# Substitutions in a minibinder against an SMI1/KNR4 family protein

How can a small helical binder cover a greasy patch that is bordered by charge? This site, on an SMI1/KNR4 family protein from Synechococcus elongatus, offers tryptophan, leucine and alanine on a helix that also carries glutamates and an arginine, with largely polar loops nearby. A binder must bury the nonpolar surface while accommodating groups that would otherwise face water.

Target sequence: MTDWIENIRAFVEQPEPRFLCSGIGGFREEKKFVARVNNYLHRPPSNEEIKRLKSTTEEPLPEDFLEFYSRFNGITLYQDSRLNTSGFAAVGIYIAPVSDWERLQEEFQAWLELISDEDDDSDWFENALVFGEVPNSGNYFFLSLSGSKKGKIIYFSHDGLEFEEYASGFTEFLDKITLNPAKVLYDLGCYTRYTDGNTDIQWIPESYASGDDPI

Starting binder, 73 residues: SLEKQLMKLYLELYPALRGVGLMDQASQVWDIAMNGGDKEKIQKFFEENKEDLKASKRIQELVAQIREVLAKM

Computed backbone of the complex, before any changes:
Amino acid sequence: MTDWIENIRAFVEQPEPRFLCSGIGGFREEKKFVARVNNYLHRPPSNEEIKRLKSTTEEPLPEDFLEFYSRFNGITLYQDSRLNTSGFAAVGIYIAPVSDWERLQEEFQAWLELISDEDDDSDWFENALVFGEVPNSGNYFFLSLSGSKKGKIIYFSHDGLEFEEYASGFTEFLDKITLNPAKVLYDLGCYTRYTDGNTDIQWIPESYASGDDPI
Amino acid sequence: SLEKQLMKLYLELYPALRGVGLMDQASQVWDIAMNGGDKEKIQKFFEENKEDLKASKRIQELVAQIREVLAKM
């Protein structure tokens, strides 16, 4: 067992509650909110999902990527507990189960059709495995399987149709998205869902920080 | 182009609808986007889902932007 996967498990299984909240000032027309964060490792993949994982691409997948997915079928981070209500959903980070990769790939391919006239971007996504997203944003994480970006984790932002080398590999990616949650959410644009541009997204009313999660 | 602008807006509206739990509506927008973005279909969608499309300020802004682009076409 590698220590890096246990570090991810320890992060996810922290007993202290965590919260998403609006910054001081909020949106002009929106009420301040506080929502409990859900973090969880997905259950292990089934035998059929393991087979699909190994046959999904012609290119071999990196060993650390395969090692993680052999134990957990992805991970959900910073999920807003208010999902499915008529309110604000703060956006988190979703590393999808293998069965959901096809949806992500289809959505990403639709965005790629908008940039197909720009030849100088093709190096980013020549052979991409889309495994994650900032949910409901149009922004995706993918593993580059060939070319100059092979092995890298690339972040696609639909705003501006931009690509960024987010991490040099999957282990670094998981470390990076768990190291400083407030900064990660800000850098990925998740921040704009529950703060009105105020970068102090760690504001939590004392009543929530000192007590049990409110209902 | 106006066609590209329209497609970008459809692709933004789709996840915005999913984000508020309007999954059937999101699927309808996805189908319209993947089948050429027919102006009559999206306008009918807006009329039939008028109340649901008030679910968030983001959705309302996207609908307004789509209407503006369609008016130029």
């Amino acid at each position: 067992m590698t220590d890096w996967i246990e570090n991810i498990r320890a992060f996810v299984e922290q007993p202290e509650p965590r919260f998403l909240c609006s910054g001081i000032g909020g949106f002009r027309e929106e009420k301040k909110f506080v929502a409990r964060v859900n973090n969880y490792l997905h259950r292990p993949p089934s035998n059929e999902e393991i087979k699909r994982l190994k046959s999904t691409t012609e290119e071999p997948l990196p060993e650390d990527f395969l090692e993680f997915y052999s134990r957990f079928n992805g991970i959900t981070l910073y999920q807003d507990s208010r999902l499915n209500t008529s309110g604000f959903a703060a956006v988190g980070i979703y590393i999808a189960p293998v069965s959901d990769w096809e949806r992500l790939q289809e959505e990403f391919q639709a965005w790629l059709e908008l940039i197909s006239d720009e030849d100088d971007d093709s190096d980013w996504f020549e052979n991409a495995l889309v495994f994650g997203e900032v949910p409901n944003s149009g922004n995706y994480f993918f593993l580059s399987l060939s070319g100059s970006k092979k092995g890298k984790i690339i972040y696609f932002s639909h705003d501006g149709l931009e690509f960024e080398e987010y991490a040099s590999g999957f282990t670094e990616f998981l470390d990076k998205i768990t190291l400083n949650p407030a900064k990660v959410l800000y850098d990925l644009g998740c921040y704009t869902r529950y703060t009105d541009g105020n970068t102090d997204i760690q504001w939590i009313p004392e009543s929530y920080a000192s007590g049990d999660d409110p209902i | 182009s106006l066609e590209k602008q329209l497609m970008k807006l459809y692709l933004e509206l789709y996840p915005a609808l999913r984000g508020v739990g309007l999954m059937d509506q999101a699927s309808q927008v996805w189908d319209i986007a993947m089948n050429g973005g027919d102006k009559e279909k999206i306008q009918k969608f807006f009329e039939e889902n008028k109340e649901d499309l008030k679910a968030s300020k983001r959705i309302q802004e996207l609908v307004a932007q789509i209407r503006e682009v369609l008016a130029k076409m």

All structures and outcomes here are model predictions, so experiments might show something different. Each round alters the best design so far, called the parent, and is compared with it.

## Round 1: W30->L

Problem: What happens when W30, in the binder's second helix, becomes leucine?

Solution: The variant ranks far worse, and the starting design remains the parent. W30 lies against target E106, E107 and A110, whereas with leucine the complex cannot be placed reliably. The broad indole ring probably covers a stretch of helix that a smaller, branched side chain cannot span.

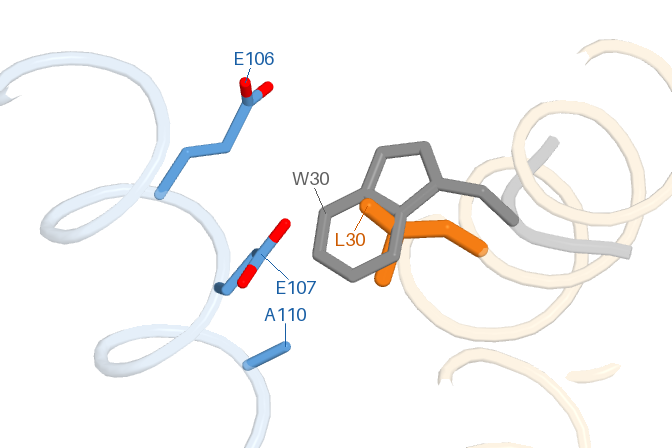
W30->L is shown near target E106, E107 and A110, with the old side chain gray, the new one orange and target residues blue. Dashes in these pictures mark polar contacts in a single prediction; only those that persist from model to model count as bonds in the text.

## Round 2: P15->A

Problem: How does alanine compare with proline at position 15, in the binder's first helix?

Solution: The predicted effect is positive, and this variant becomes the parent. Both residues rest against target N136, but the binder shifts and its L11 loses contact with target L114. Proline lacks a backbone amide hydrogen and distorts helices, so alanine may let this one settle more favorably.

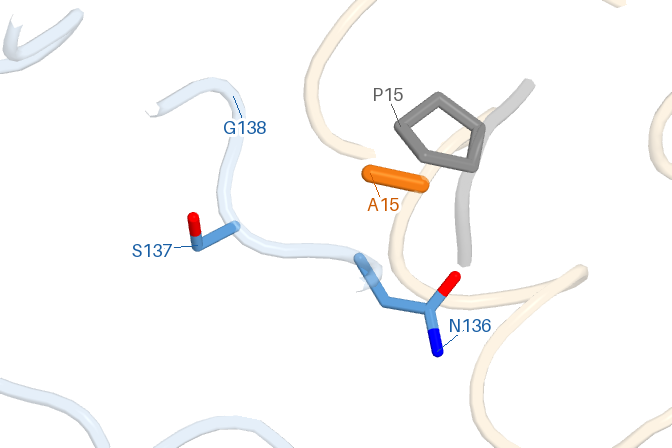
P15->A is shown with target N136, S137 and G138.

## Round 3: R18->A

Problem: What follows from trimming R18, in the binder's first helix, to alanine?

Solution: The variant underperforms in silico by a wide margin and is dropped. R18 packs against target R103 despite their shared positive charge. Alanine only grazes target F88 and N136, the binder moves, and its M7 leaves target L114. Arginines can stack their flat guanidinium groups, and the packing here apparently outweighs any repulsion.

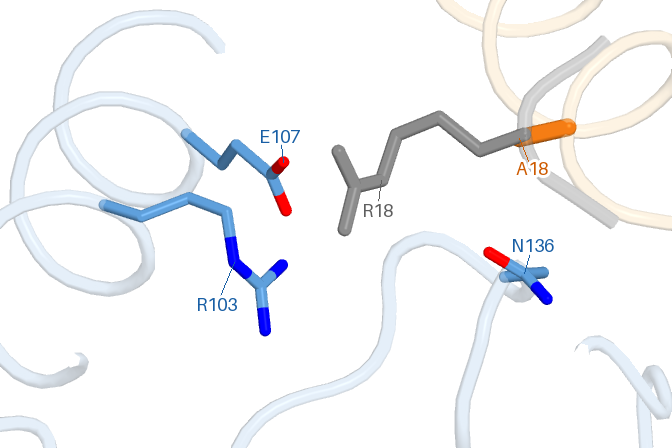
R18->A is shown with target R103, E107 and N136.

## Round 4: K4->H

Problem: Near the start of the binder's first helix, what does exchanging K4 for histidine do?

Solution: This substitution is expected to reduce affinity, so K4 stays. Lysine lies against target L114, while histidine only brushes L114 and D117. Elsewhere, binder K8 gains a salt bridge to target D159, and binder E12 a hydrogen bond to target H158. These exposed polar links seem not to repay the lost packing of lysine's long chain.

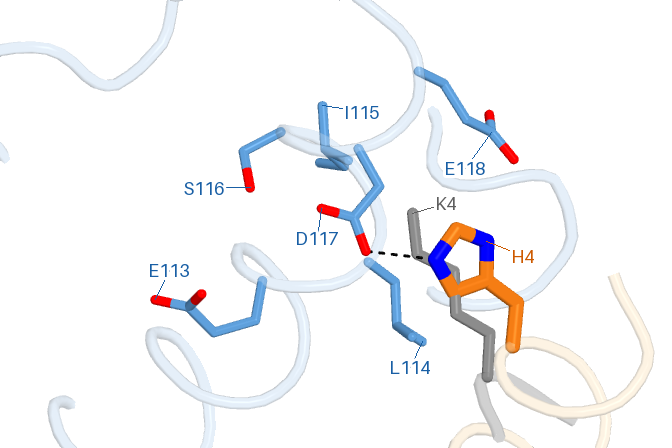
K4->H is shown with the target stretch from E113 to E118.

## Round 5: L11->I/G21->L/G36->N

Problem: How does the binder fare with isoleucine for L11 in its first helix, plus leucine and asparagine for the loop glycines G21 and G36?

Solution: The predicted effect is strongly negative, and none of these is kept. In the parent, L11 sits on target A110 and W111, G21 skims target S86 and F88, and G36 has no lasting target contact. The variant has no dependable binding arrangement. Isoleucine's branching could spoil the fit, or losing a glycine could strain a loop, but the substitutions cannot be judged separately.

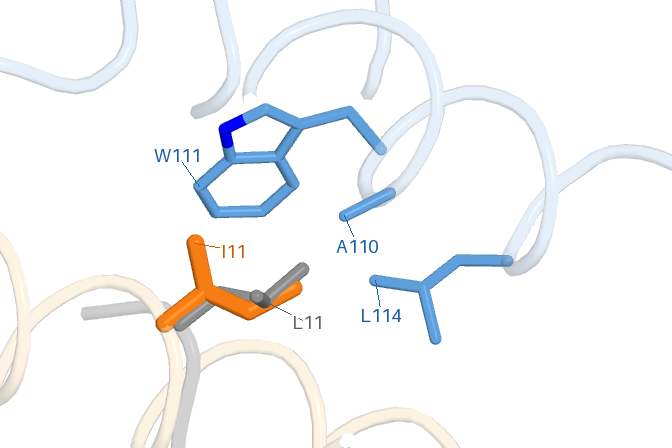
L11->I is shown with target A110, W111 and L114.

## Round 6: S27->E

Problem: What is the effect of glutamate in place of S27, in the binder's second helix?

Solution: The ranking is essentially unchanged, and the parent stands. Neither serine nor glutamate touches the target consistently, so the added charge probably just faces solvent.

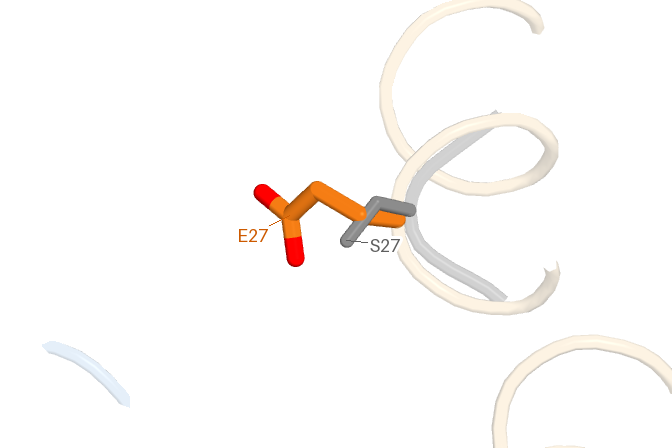
S27->E is shown, with no target residue near enough to draw.

## Round 7: A15->N/S27->E/Q60->M

Problem: What results from combining asparagine at binder position 15, glutamate at 27 and methionine for Q60 in the fourth helix?

Solution: The combination outperforms the parent in silico and is carried forward whole. N15 rests on target N136 as alanine did, and positions 27 and 60 stay clear of the target. New hydrogen bonds join binder K4 to the backbone of target I115, and binder R18 to target N136, which may explain the gain. S27->E alone was neutral, but the contributions of N15 and M60 remain unresolved.

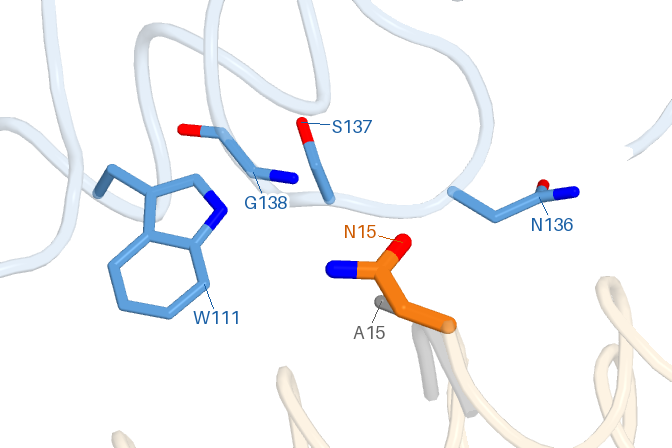
A15->N is shown with target W111, N136, S137 and G138.

## Round 8: M34->A

Problem: How does shortening M34 to alanine in the binder's second helix play out?

Solution: The design ranks worse, and methionine is retained. M34 reaches target A110, while alanine makes no stable contact. The flexible, nonpolar methionine likely helps shield this small hydrophobic spot from water.

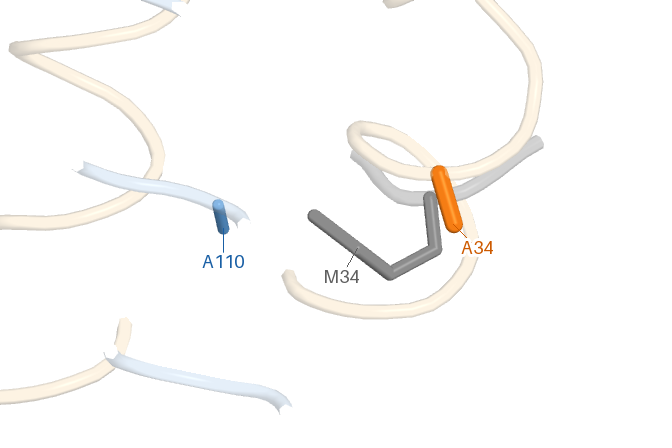
M34->A is shown with target A110.

## Round 9: N15->K

Problem: What happens with lysine in place of the binder's N15?

Solution: Lysine is expected to reduce affinity sharply and is not adopted. It keeps the contact with target N136 and forms salt bridges to target E107 and E133, but also approaches the positive target R103. Meanwhile, binder R18 loses its hydrogen bond to N136, and binder M7 comes off target L114. Repulsion and the cost of partly burying a charge may exceed what the salt bridges return.

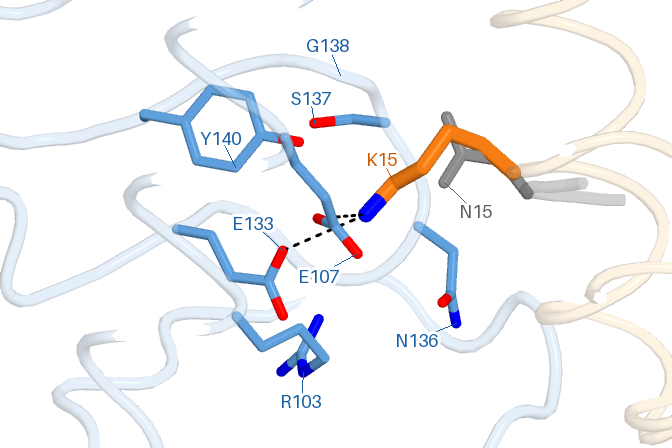
N15->K is shown with target R103, E107, E133, N136 and Y140 among the surrounding residues.

## Round 10: N15->H

Problem: How does histidine fare at the same binder position?

Solution: The predicted effect is neutral, so N15 stays. Where asparagine lies against target N136, histidine also packs against target W111 and G138 and hydrogen bonds to W111 and Y140. A richer set of contacts thus brings no evident benefit. Since this mostly uncharged ring is tolerated, lysine's trouble more likely stems from charge or reach than from bulk alone.

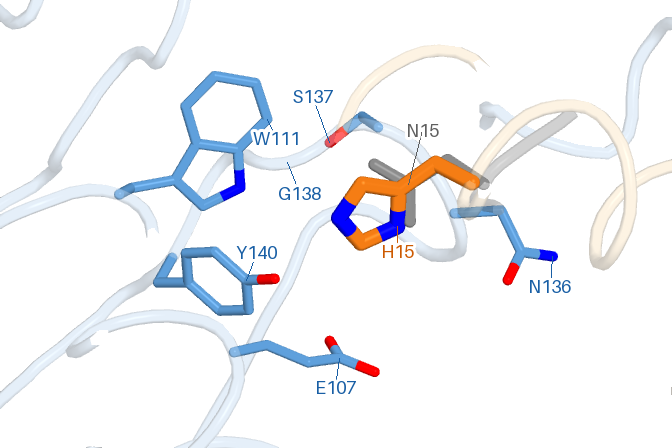
N15->H is shown with target E107, W111, N136, S137, G138 and Y140.

## Round 11: K8->Y

Problem: What does tyrosine do in place of K8, in the binder's first helix?

Solution: It is expected to enhance affinity, and the variant becomes the parent. Tyrosine preserves lysine's packing against target W111 and L114 and adds a hydrogen bond to the backbone of target H158. Binder E12 also gains a hydrogen bond to H158. An aromatic ring with a polar tip plausibly suits this boundary between hydrophobic patch and loop.

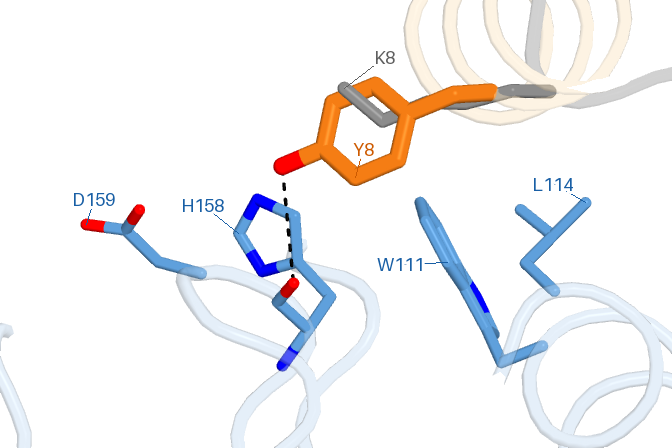
K8->Y is shown with target W111, L114, H158 and D159.

## Round 12: R18->I

Problem: How does the binder respond when R18 becomes isoleucine?

Solution: The result ranks far worse, leaving R18 in place. Arginine, still close to target R103, hydrogen bonds to target N136 in this parent, whereas isoleucine scarcely reaches N136. Together with the alanine result, this suggests that the position needs length and a polar end.

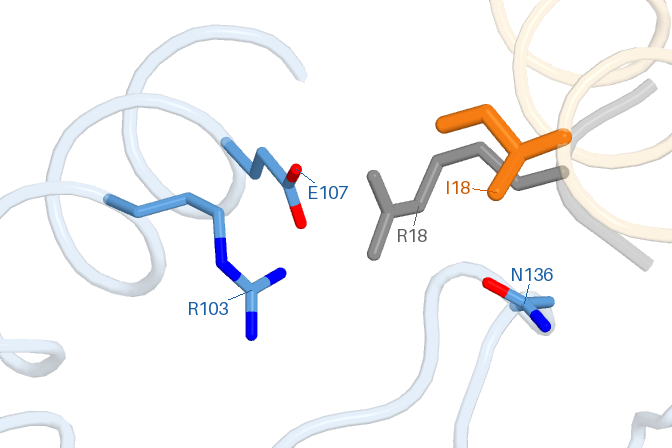
R18->I is shown with target R103, E107 and N136.

## Round 13: V20->H

Problem: What comes of swapping V20, at the end of the binder's first helix, for histidine?

Solution: The variant performs about as well as the parent in silico and is not taken forward. Both residues hydrogen bond to target S86 through their own backbone, which probably explains why the side chain matters little.

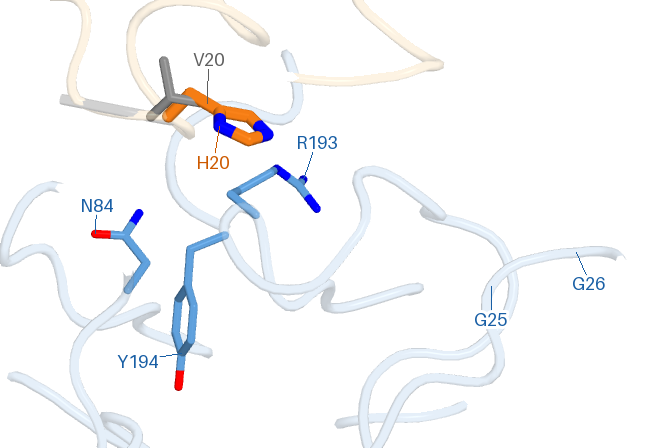
V20->H is shown with target G25, G26, N84, R193 and Y194.

## Round 14: W30->K

Problem: What is the outcome when lysine replaces the binder's W30?

Solution: The predicted effect is heavily negative, and W30 remains. Lysine forms a salt bridge to target E106 but gives up tryptophan's packing across target E106, E107 and A110. As with leucine, the likely deficit is surface coverage, which a complementary charge does not replace.

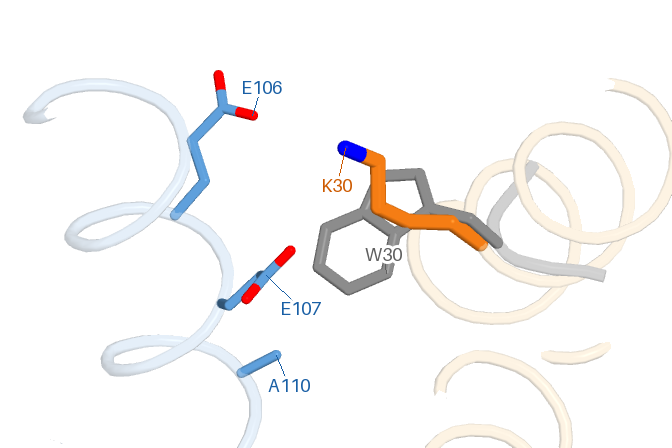
W30->K is shown with target E106, E107 and A110.

## Round 15: L11->G

Problem: How does glycine compare with the binder's L11?

Solution: Glycine underperforms badly in silico and is set aside. Leucine nestles against target A110 and W111, and without it no convincing complex is predicted. Glycine probably leaves a hydrophobic gap and may also loosen the helix.

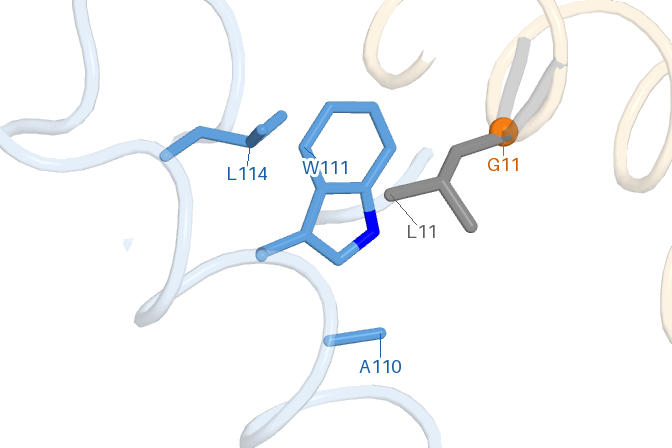
L11->G is shown with target A110, W111 and L114, the variant laid onto the parent's pose.

## What the predictions favor

The best design comes from round 11 and carries K8->Y/P15->N/S27->E/Q60->M. It ranks far better than the start, with a confidently predicted interface.

Final sequence: SLEKQLMYLYLELYNALRGVGLMDQAEQVWDIAMNGGDKEKIQKFFEENKEDLKASKRIMELVAQIREVLAKM

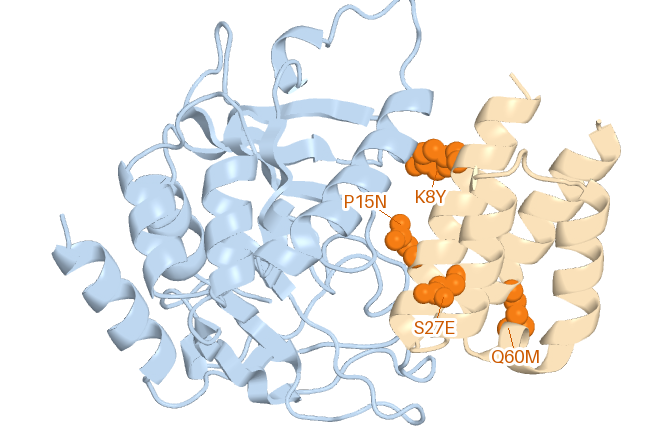
The final complex is shown with the target pale blue, the binder pale orange and side chains that differ from the start as orange spheres.

The predictions favor thorough coverage of target A110, W111 and L114. The binder supplies this with leucine at 11, an aromatic ring with a hydrogen-bonding tip at 8, and long side chains at 4 and 34, alongside M7. Tryptophan at binder position 30 extends the cover over target E106 and E107.

At the polar rim, the predictions favor arginine at binder position 18, despite the nearby target R103, and an uncharged residue such as asparagine or histidine at 15, beside target N136. Binder E12 and Y14 hydrogen bond to target H158 and E107 respectively, and binder K57 rests on target E29, though none is tested by substitution. Binder positions 20 and 27 tolerate the changes tried.

The things to avoid are proline or lysine at binder position 15, shorter side chains at 4, 11, 18 or 34, and any trade of the packing at 30 for a salt bridge.